# Substitutions in an antibody Fv against a RelE/ParE family toxin

The starting design is an antibody Fv, a pair of heavy and light variable domains, modelled against helices and a strand of a type II toxin-antitoxin system RelE/ParE family toxin from Halobacteria. Every binding outcome here is computed from a predicted structure, and neither structures nor outcomes are measured.

Target: MPLTVSEVTLHTEYVFSDLSSSKFSDQDKEDVLDDVDELREQLTTWNRYLNQSLGTLTTDGPHTVYRRRVGDLRSYFVRDGDTLWCIGVGERKNTYDRDLDKIIKRADTL

Starting design: VH: QVQLVQSGAEMKKPGASVKVSCKASGYTFTDYNIHWVRQAPGQGLEWMGWIRPLSGKTNYAQKFQDWVTMTRDTSINTAYMELRLRSDDTAVYYCARTFIYQDPRYFDDWGQGTLVTVSS VL: DIQMTQSPSFLSASVGDRVTITCRASQGISKYLAWYQQKPGKAPKLLIYAADKLQRGVPSRFGGSGSGTEFTLTISSLQPEDFATYYCQQGKYGRSTFGPGTKVEIK

Computed backbone of the complex, before any changes:
């Protein structure tokens, strides 16, 4: 069955930590916030399936990690119950492996 | 220490506009959204909308769409709410803040309120 | 917009009583609900966020519970300074709404 969620949420501590790096501009912060708003509308107002709005990065292990392009950035998501959590942000030019260990470790804390 | 200090009470007639200011201190102004909430005499709290000082982006409650304009001036850490008034807009108008990454939103600091009285 | 209701609208109680206030949302808001206390002439004060988390500096006699559409604020032993009006607020991203309030008065 295609997956849906009833809620899309930023993880405050993790997203703030990532975006506080000096490599991210004020515009990068706005773009991430705007993208989460757009994603929430797609998934909870328009009732799209997760795979219509997000790319799947991995299904191995206890977490399915989703990702989404935000200009030169990449945002990462995991589902916990009926909530899709934005749990990290990285530069799009980085390999997934570089970000993935961080994201999996964070997902274990949900 | 965090403070949100609002402009003083206003007396207006229907059809006029009011512009209430909210000056922030004690924190990084652009890290927090500013919300506006009003309370008519003897009534409950009514959310009007928010502005994100970082960009100037706004989001208005449907009831106030086309009536309210929220602005800010980051050089003086001040948010503004302007409302075109009708006779039933007498209320105390509050500003309040929410961390821009806080999801869901809740208001951890509030201004002291500004009474706007609308009379003919 | 999500509609919020509260019950009761008005409650008369004595110091030491256990007080329970209920808040309902017109659609699911998970645990994204806050409670505020307001005394006459003052701005509201945050008590509870994320349905059940106590704001720093708030006495432990206050507690919150609930998820989805039904939420409860409990004051385990009412104190004289607790006579006030209490509001719930849903904080689903992008838009907020408040419940109509519950006034708690001395019996």
């Amino acid at each position: 069955m295609p997956l849906t969620v009833s809620e899309v949420t930023l993880h405050t501590e993790y997203v703030f930590s990532d975006l506080s790096s000096s490599k991210f501009s004020d515009q990068d912060k706005e773009d991430v916030l705007d993208d989460v708003d757009e994603l929430r509308e797609q998934l909870t107002t328009w009732n799209r399936y997760l795979n219509q709005s997000l790319g799947t990065l991995t299904t191995d292990g206890p977490h399915t990690v989703y990702r989404r392009r935000v200009g030169d950035l990449r945002s990462y998501f995991v589902r916990d119950g009926d909530t899709l959590w934005c749990i990290g942000v990285g530069e799009r030019k980085n390999t997934y492996d570089r970000d993935l260990d961080k994201i999996i470790k964070r997902a274990d804390t949900l | 220490q965090v403070q949100l200090v609002q402009s003083g009470a206003e007396m207006k007639k229907p059809g006029a506009s009011v512009k209430v200011s909210c000056k922030a201190s004690g924190y990084t102004f652009t890290d927090y959204n500013i919300h506006w909430v009003r309370q008519a005499p003897g009534q409950g709290l009514e959310w009007m909308g928010w502005i994100r000082p970082l960009s100037g982006k706004t989001n208005y409650a449907q009831k106030f769409q086309d009536w309210v304009t929220m602005t800010r001036d980051t050089s003086i850490n001040t948010a503004y709410m302007e409302l075109r008034l009708r006779s039933d807009d007498t209320a105390v108008y509050y500003c309040a803040r929410t961390f821009i990454y806080q999801d869901p939103r809740y208001f951890d600091d509030w201004g002291q309120g500004t009474l706007v009285t609308v009379s003919s | 917009d999500i509609q919020m209701t509260q019950s009761p609208s008005f409650l008369s109680a004595s110091v030491g009583d256990r007080v329970t206030i209920t808040c309902r949302a017109s659609q699911g808001i998970s645990k994204y609900l806050a409670w505020y206390q307001q005394k006459p002439g003052k701005a509201p004060k945050l008590l509870i966020y994320a349905a059940d988390k106590l704001q720093r500096g708030v006495p432990s006699r206050f507690g919150g519970s609930g998820s989805g559409t039904e939420f409860t604020l409990t004051i385990s032993s009412l104190q004289p300074e607790d006579f006030a009006t209490y509001y719930c607020q849903q904080g689903k991203y992008g838009r907020s709404t408040f419940g109509p309030g519950t006034k708690v008065e001395i019996k």

Numbering is sequential along each chain and follows no antibody scheme. In CDR-H2, heavy R52, L54, S55 and K57 face an acidic helical surface formed by target D26, E30, D34 and D37. In CDR-H3, heavy F99, I100 and Y101 cover a largely hydrophobic patch of target T12, V15, F16, L19 and L33, while heavy D103 reaches the target's strand and its R40. Light K92 pairs with target E7, and light Y93 rests against target R40.

Each variant is built on and compared with the best design so far, called the incumbent.

## 1. Heavy N33Y

Predicted binding increases with heavy N33Y. Neither asparagine nor tyrosine holds a steady target contact at this CDR-H1 position, so direct contacts do not explain the gain. The larger ring may support neighbouring loops. The substitution is carried forward.

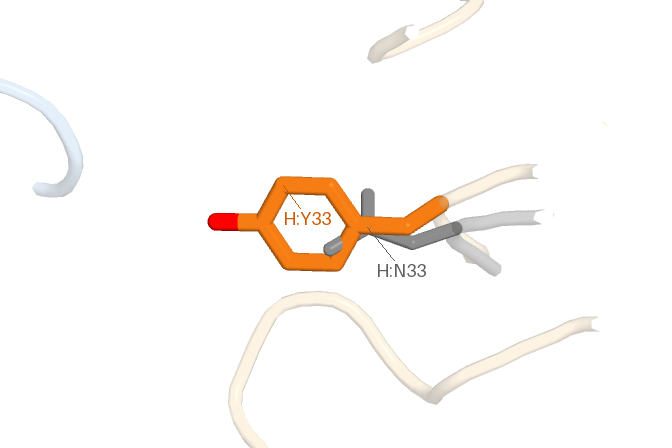
Heavy N33Y, with the old side chain gray and the new one orange; target residues, blue in these close-ups, are too distant to appear here. Here and below, any dashes link polar atoms that lie close in one sampled model; the text goes by what most predictions agree on, which may be fewer bonds.

## 2. Light I29H and R95P

Light I29H with R95P is predicted to bind more tightly than the incumbent. Light position 29, in CDR-L1, only grazes target E7 before and after, and light position 95, in CDR-L3, has no lasting contact. Proline might stiffen its loop, but neither substitution can be credited alone. Both join the incumbent.

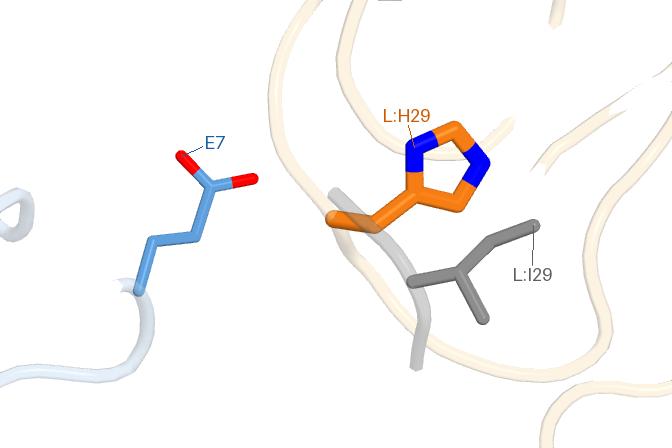
Light I29H beside target E7.

## 3. Heavy Y101L

The computed effect of heavy Y101L is a large reduction in binding. Leucine keeps the backbone hydrogen bond to target T12 and the packing against F16 and L33, and also touches target L10, while light Y93 gains contact with target D37. However, the tyrosine's packing against target T12, V15 and L19 disappears, suggesting that leucine is too small to span the patch.

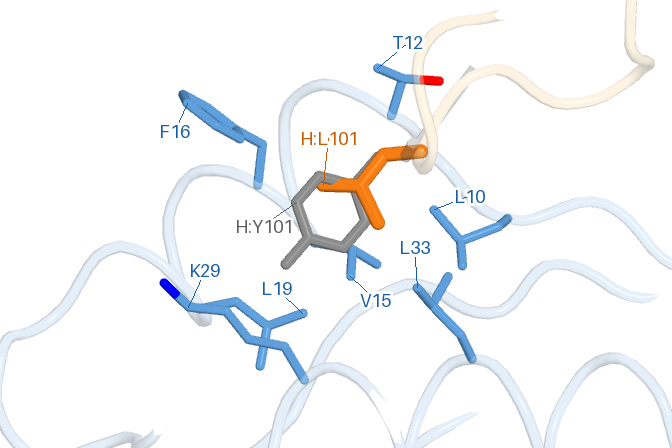
Heavy Y101L among target L10, T12, V15, F16, L19, K29 and L33.

## 4. Heavy D103W

With heavy D103W, interaction with the target is expected to be disfavoured. Aspartate forms a hydrogen bond to the backbone of target L10 and a salt bridge with R40. Tryptophan lies against target T9 and R40 and makes a backbone hydrogen bond to T9, which apparently cannot replace those bonds. Heavy K57 also loses its packing against target D34, and light S30 its backbone hydrogen bond to target E7.

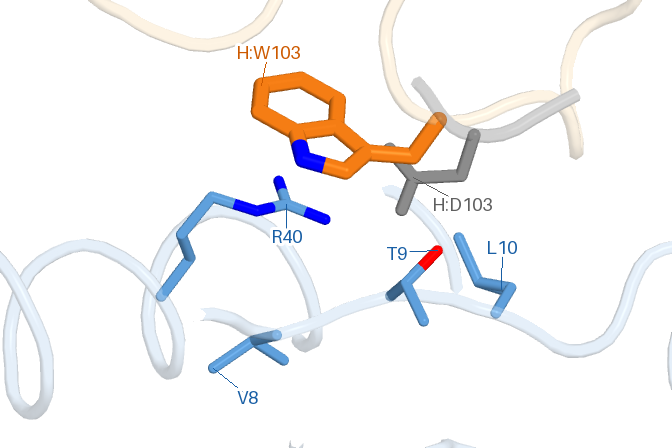
Heavy D103W with target V8, T9, L10 and R40.

## 5. Heavy R52K and L54R

The Fv bearing heavy R52K and L54R is predicted to hold the target far less well, and no reliable pose emerges. In the incumbent, heavy R52 bridges target E30 and D34, while heavy L54 leans on target D26 and E30. Lysine may fail to mimic arginine's forked head, or the new arginine may fit poorly. Extra positive charge does not automatically suit an acidic surface.

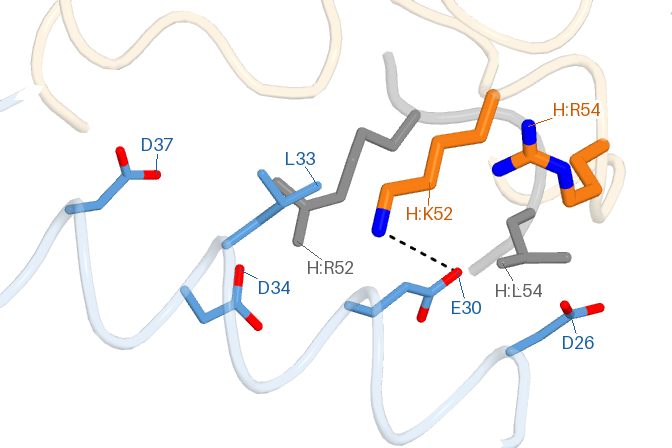
Heavy R52K and L54R with target D26, E30, L33, D34 and D37.

## 6. Heavy F99P

When heavy F99P is modelled, the complex is greatly destabilized and its arrangement becomes uncertain. Phenylalanine sits against target T12 and F16. Proline removes that aromatic surface and restricts the CDR-H3 backbone, and either change could contribute.

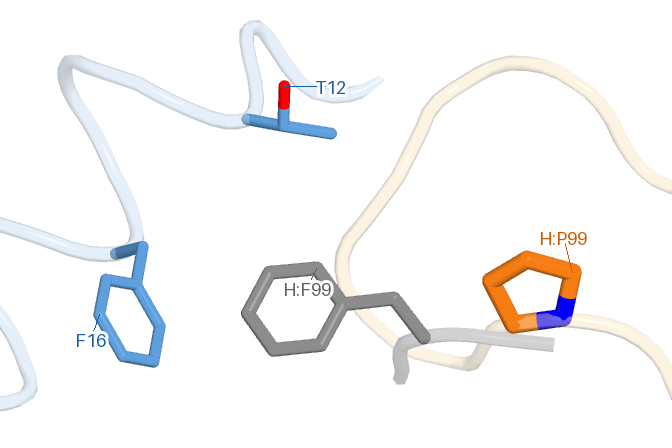
Heavy F99P beside target T12 and F16.

## 7. Heavy D103A and light Y93F

Predicted binding decreases sharply with heavy D103A and light Y93F, leaving no trustworthy pose. Both original residues contact target R40. Alanine cannot supply the salt bridge or the side-chain hydrogen bond to target L10, whereas phenylalanine retains the CDR-L3 ring. Chemistry points toward the lost aspartate, but this variant cannot separate the two effects.

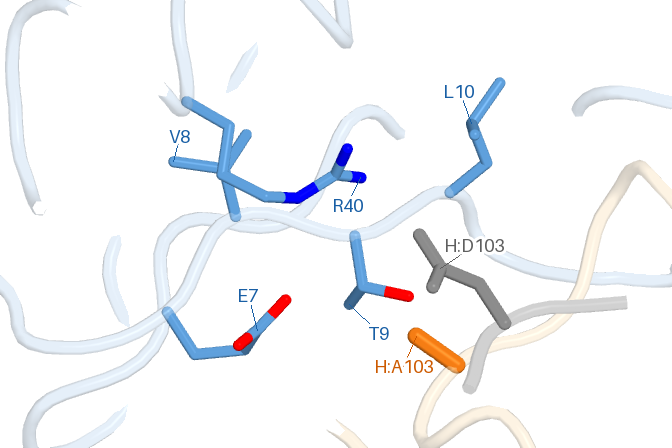
Heavy D103A with target E7, V8, T9, L10 and R40.

## 8. Heavy D103K

Heavy D103K is predicted to bind far more loosely than the incumbent, and its contacts cannot be assigned with confidence. A positive side chain replaces the negative partner of target R40, plausibly turning attraction into repulsion and giving up the hydrogen bond to target L10.

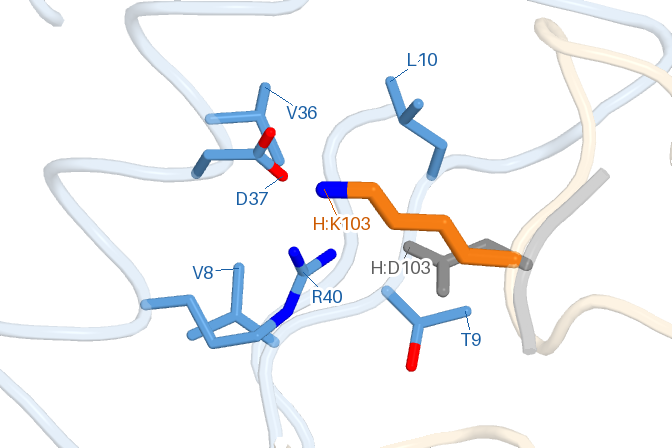
Heavy D103K overlaid on the incumbent's pose, with target V8, T9, L10, V36, D37 and R40.

## 9. Heavy I100L and D103Y

The computed effect of heavy I100L with D103Y is a reduction in binding. Leucine preserves the contact with target L33. Tyrosine, much like tryptophan earlier, trades the aspartate's bonds for packing against target R40 and a backbone hydrogen bond to T9, a likely but unisolated cause. Heavy Y101 also stops packing against target T12, light S30 loses its bond to target E7, and heavy R105 no longer lies near target R40.

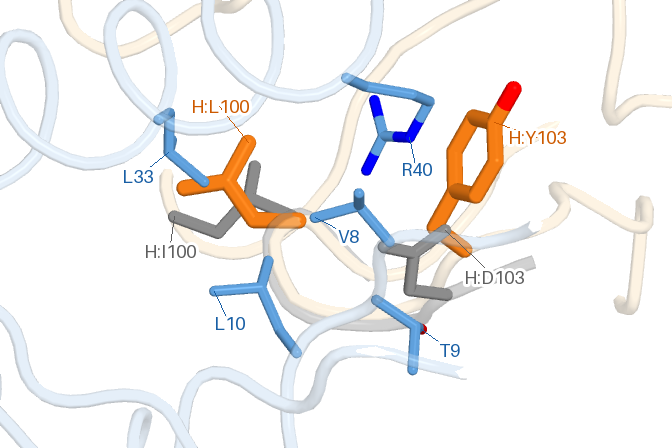
Heavy I100L and D103Y with target V8, T9, L10, L33 and R40.

## 10. Heavy I100A

With heavy I100A, the interaction is expected to be strongly disfavoured, and the Fv finds no convincing placement. Isoleucine's only partner is target L33, which alanine's methyl group is probably too short to cover. The larger side chain may also help shape CDR-H3.

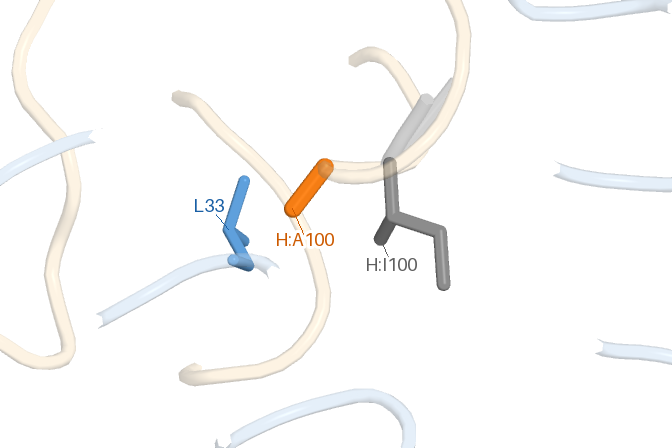
Heavy I100A beside target L33.

## 11. Heavy F99V

The Fv bearing heavy F99V is predicted to stick far worse than the incumbent, with no dependable pose. Valine is hydrophobic and lacks proline's backbone ring, so the missing aromatic contact with target T12 and F16 becomes the likelier explanation for both results.

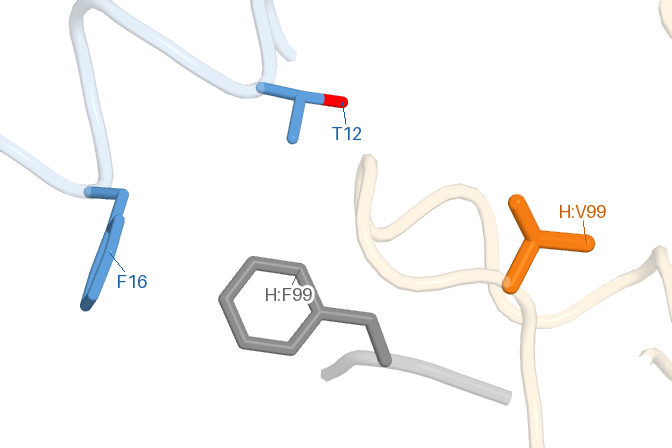
Heavy F99V overlaid on the incumbent's pose, with target T12 and F16.

## 12. Heavy F99L and light D52S

When heavy F99L and light D52S are modelled together, the complex is severely destabilized and its geometry is unresolved. Light D52, in CDR-L2, has no steady target contact, although an indirect role remains possible. The result fits the idea that aliphatic side chains cannot replace phenylalanine against target T12 and F16.

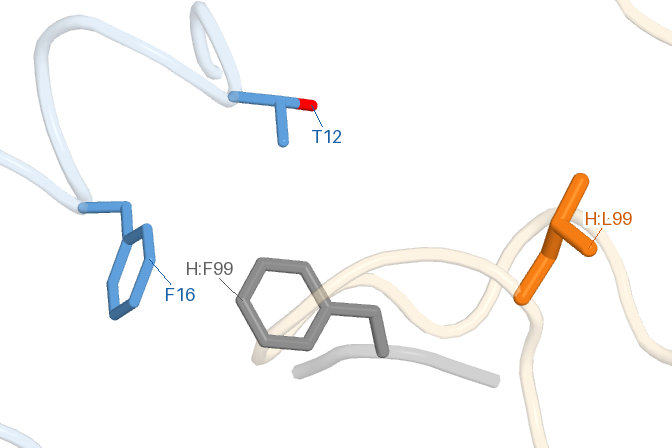
Heavy F99L overlaid on the incumbent's pose, with target T12 and F16.

## 13. Light K53S and G94T

Predicted binding increases with light K53S and G94T. Neither position consistently touches the target before or after, so the contacts offer no explanation. Serine removes a charge from CDR-L2, and threonine may make CDR-L3 less flexible than glycine does. Both substitutions pass into the new incumbent.

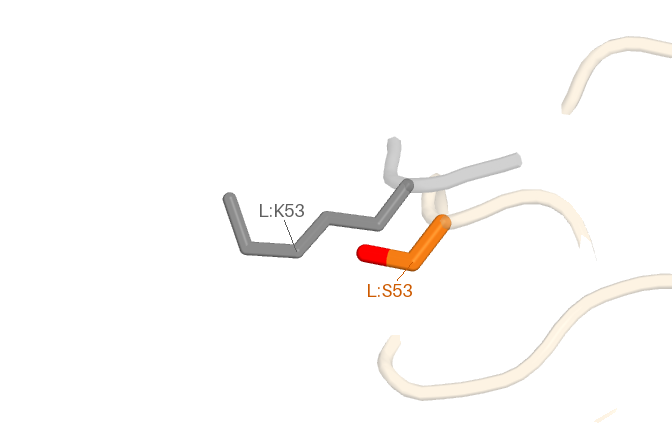
Light K53S, with no target residue near enough to draw.

## 14. Heavy S55T

Heavy S55T is about level with the incumbent in predicted binding. Threonine loses serine's hydrogen bond to target E30 but still lies against it and now touches target D26. Light Y93 also loses a hydrogen bond to the backbone of target S6. The added packing may offset these losses, and the incumbent keeps serine.

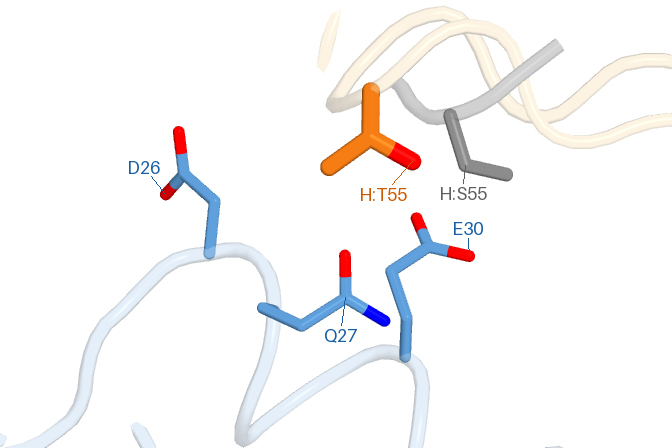
Heavy S55T with target D26, Q27 and E30.

## 15. Heavy Y33F and S55Q

The computed effect of heavy Y33F with S55Q is weaker binding. Heavy Y33 just brushes target L33, and phenylalanine makes no steady contact. Glutamine rests against target Q27 and E30 without serine's hydrogen bond. Further away, light K92 loses its packing and salt bridge with target E7, and heavy R105 is no longer close to target R40. The Fv may shift, through either substitution or both.

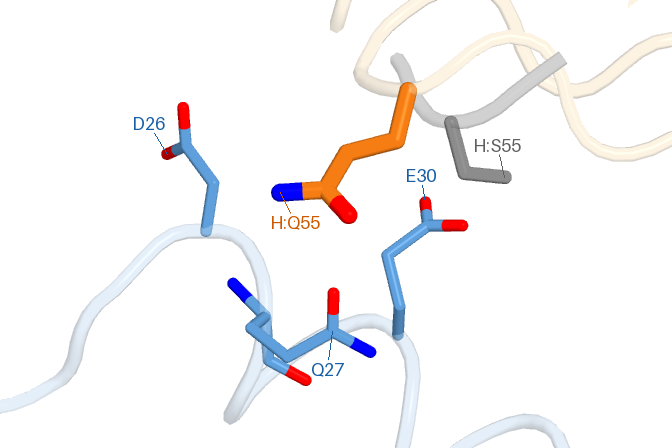
Heavy S55Q with target D26, Q27 and E30.

## 16. Heavy R105E

With heavy R105E, binding is expected to be heavily disfavoured, and no credible pose remains. This CDR-H3 arginine sits near the like charge of target R40, but it also forms a salt bridge with target D37. Glutamate would forfeit that bridge and face an acidic helix, which probably outweighs any relief from repulsion.

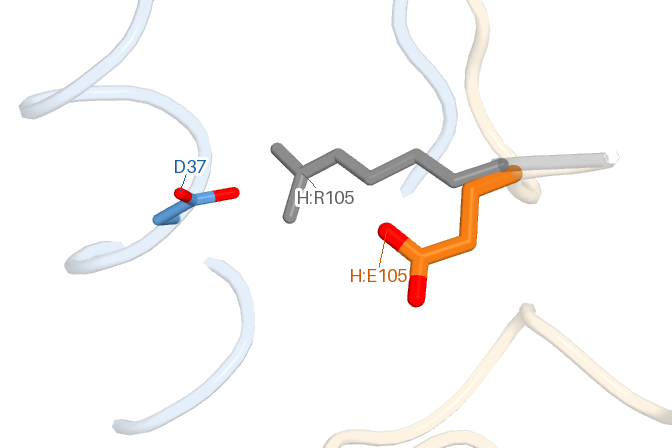
Heavy R105E overlaid on the incumbent's pose, with target D37.

## 17. Light H29I and S53K

The Fv bearing light H29I and S53K, which restore two starting residues, is predicted to bind less well than the incumbent. Neither position has a steady target contact in either form, yet light Y93 loses its packing against target R40. This suggests that at least one of light H29 and S53 helps indirectly.

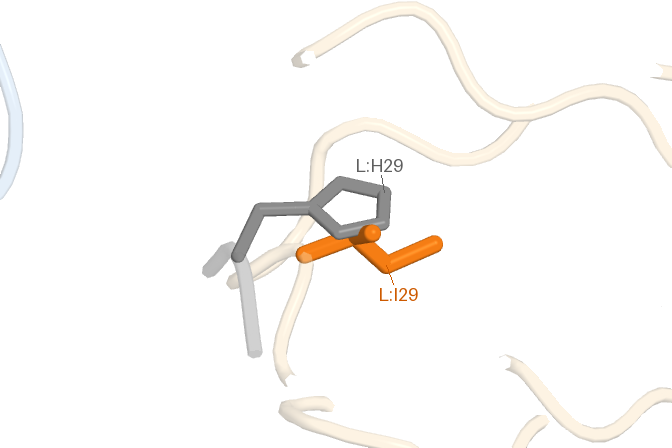
Light H29I, with no target residue near enough to draw.

## 18. Heavy Y101H

When heavy Y101H is modelled, the complex is greatly destabilized and has no well-defined pose. The incumbent's tyrosine spans target L10, T12, V15, F16, L19 and L33. Histidine is aromatic but smaller and more polar. Together with the leucine result, this suggests that the site needs a large, mostly hydrophobic ring.

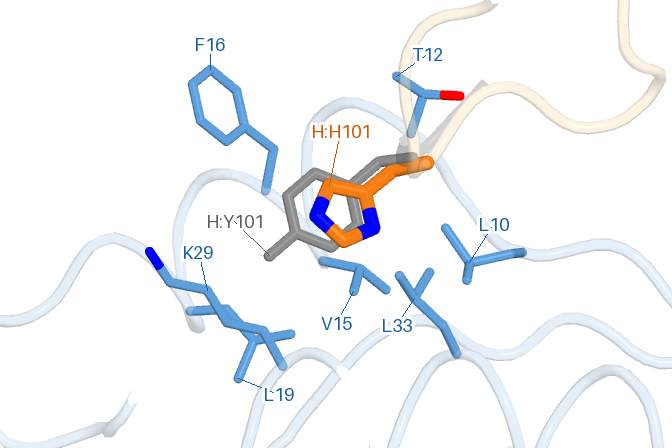
Heavy Y101H overlaid on the incumbent's pose, with target L10, T12, V15, F16, L19, K29 and L33.

## What this target wants from a binder

The best design is variant 13, carrying heavy N33Y and light I29H, K53S, G94T and R95P. Its predicted binding is far better than that of the starting design, and its interface is modelled with confidence.

Final design: VH: QVQLVQSGAEMKKPGASVKVSCKASGYTFTDYYIHWVRQAPGQGLEWMGWIRPLSGKTNYAQKFQDWVTMTRDTSINTAYMELRLRSDDTAVYYCARTFIYQDPRYFDDWGQGTLVTVSS VL: DIQMTQSPSFLSASVGDRVTITCRASQGHSKYLAWYQQKPGKAPKLLIYAADSLQRGVPSRFGGSGSGTEFTLTISSLQPEDFATYYCQQGKYTPSTFGPGTKVEIK

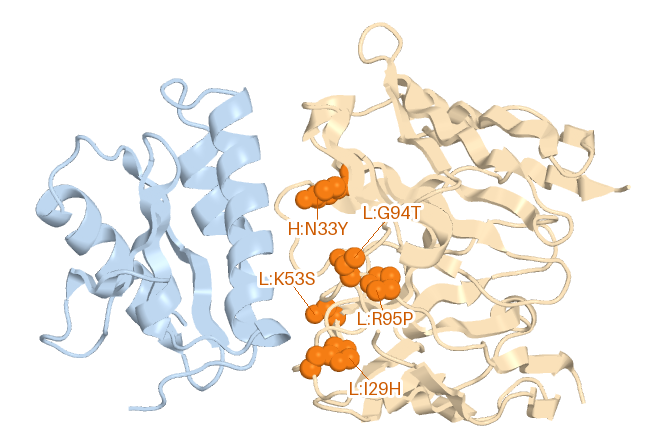
The final complex, with the target pale blue, the binder pale orange and side chains that differ from the start as orange spheres.

The predictions favour a CDR-H3 that covers the target's hydrophobic patch with large aromatic rings at heavy 99 and 101 and a bulky aliphatic side chain at heavy 100. Around this core they favour matched charges: heavy D103 with target R40, and heavy R105 with target D37. The best model also retains heavy R52 and K57 on the acidic helix, light K92 at target E7 and light Y93 against target R40. Heavy 55 accepts either serine or threonine.

The computed results argue against shrinking the hydrophobic core, replacing heavy D103, reversing the charge of heavy R105, or assuming that more positive charge in CDR-H2 will help. The predicted gains come from positions with little or no direct contact, with the core packing and salt bridges left intact.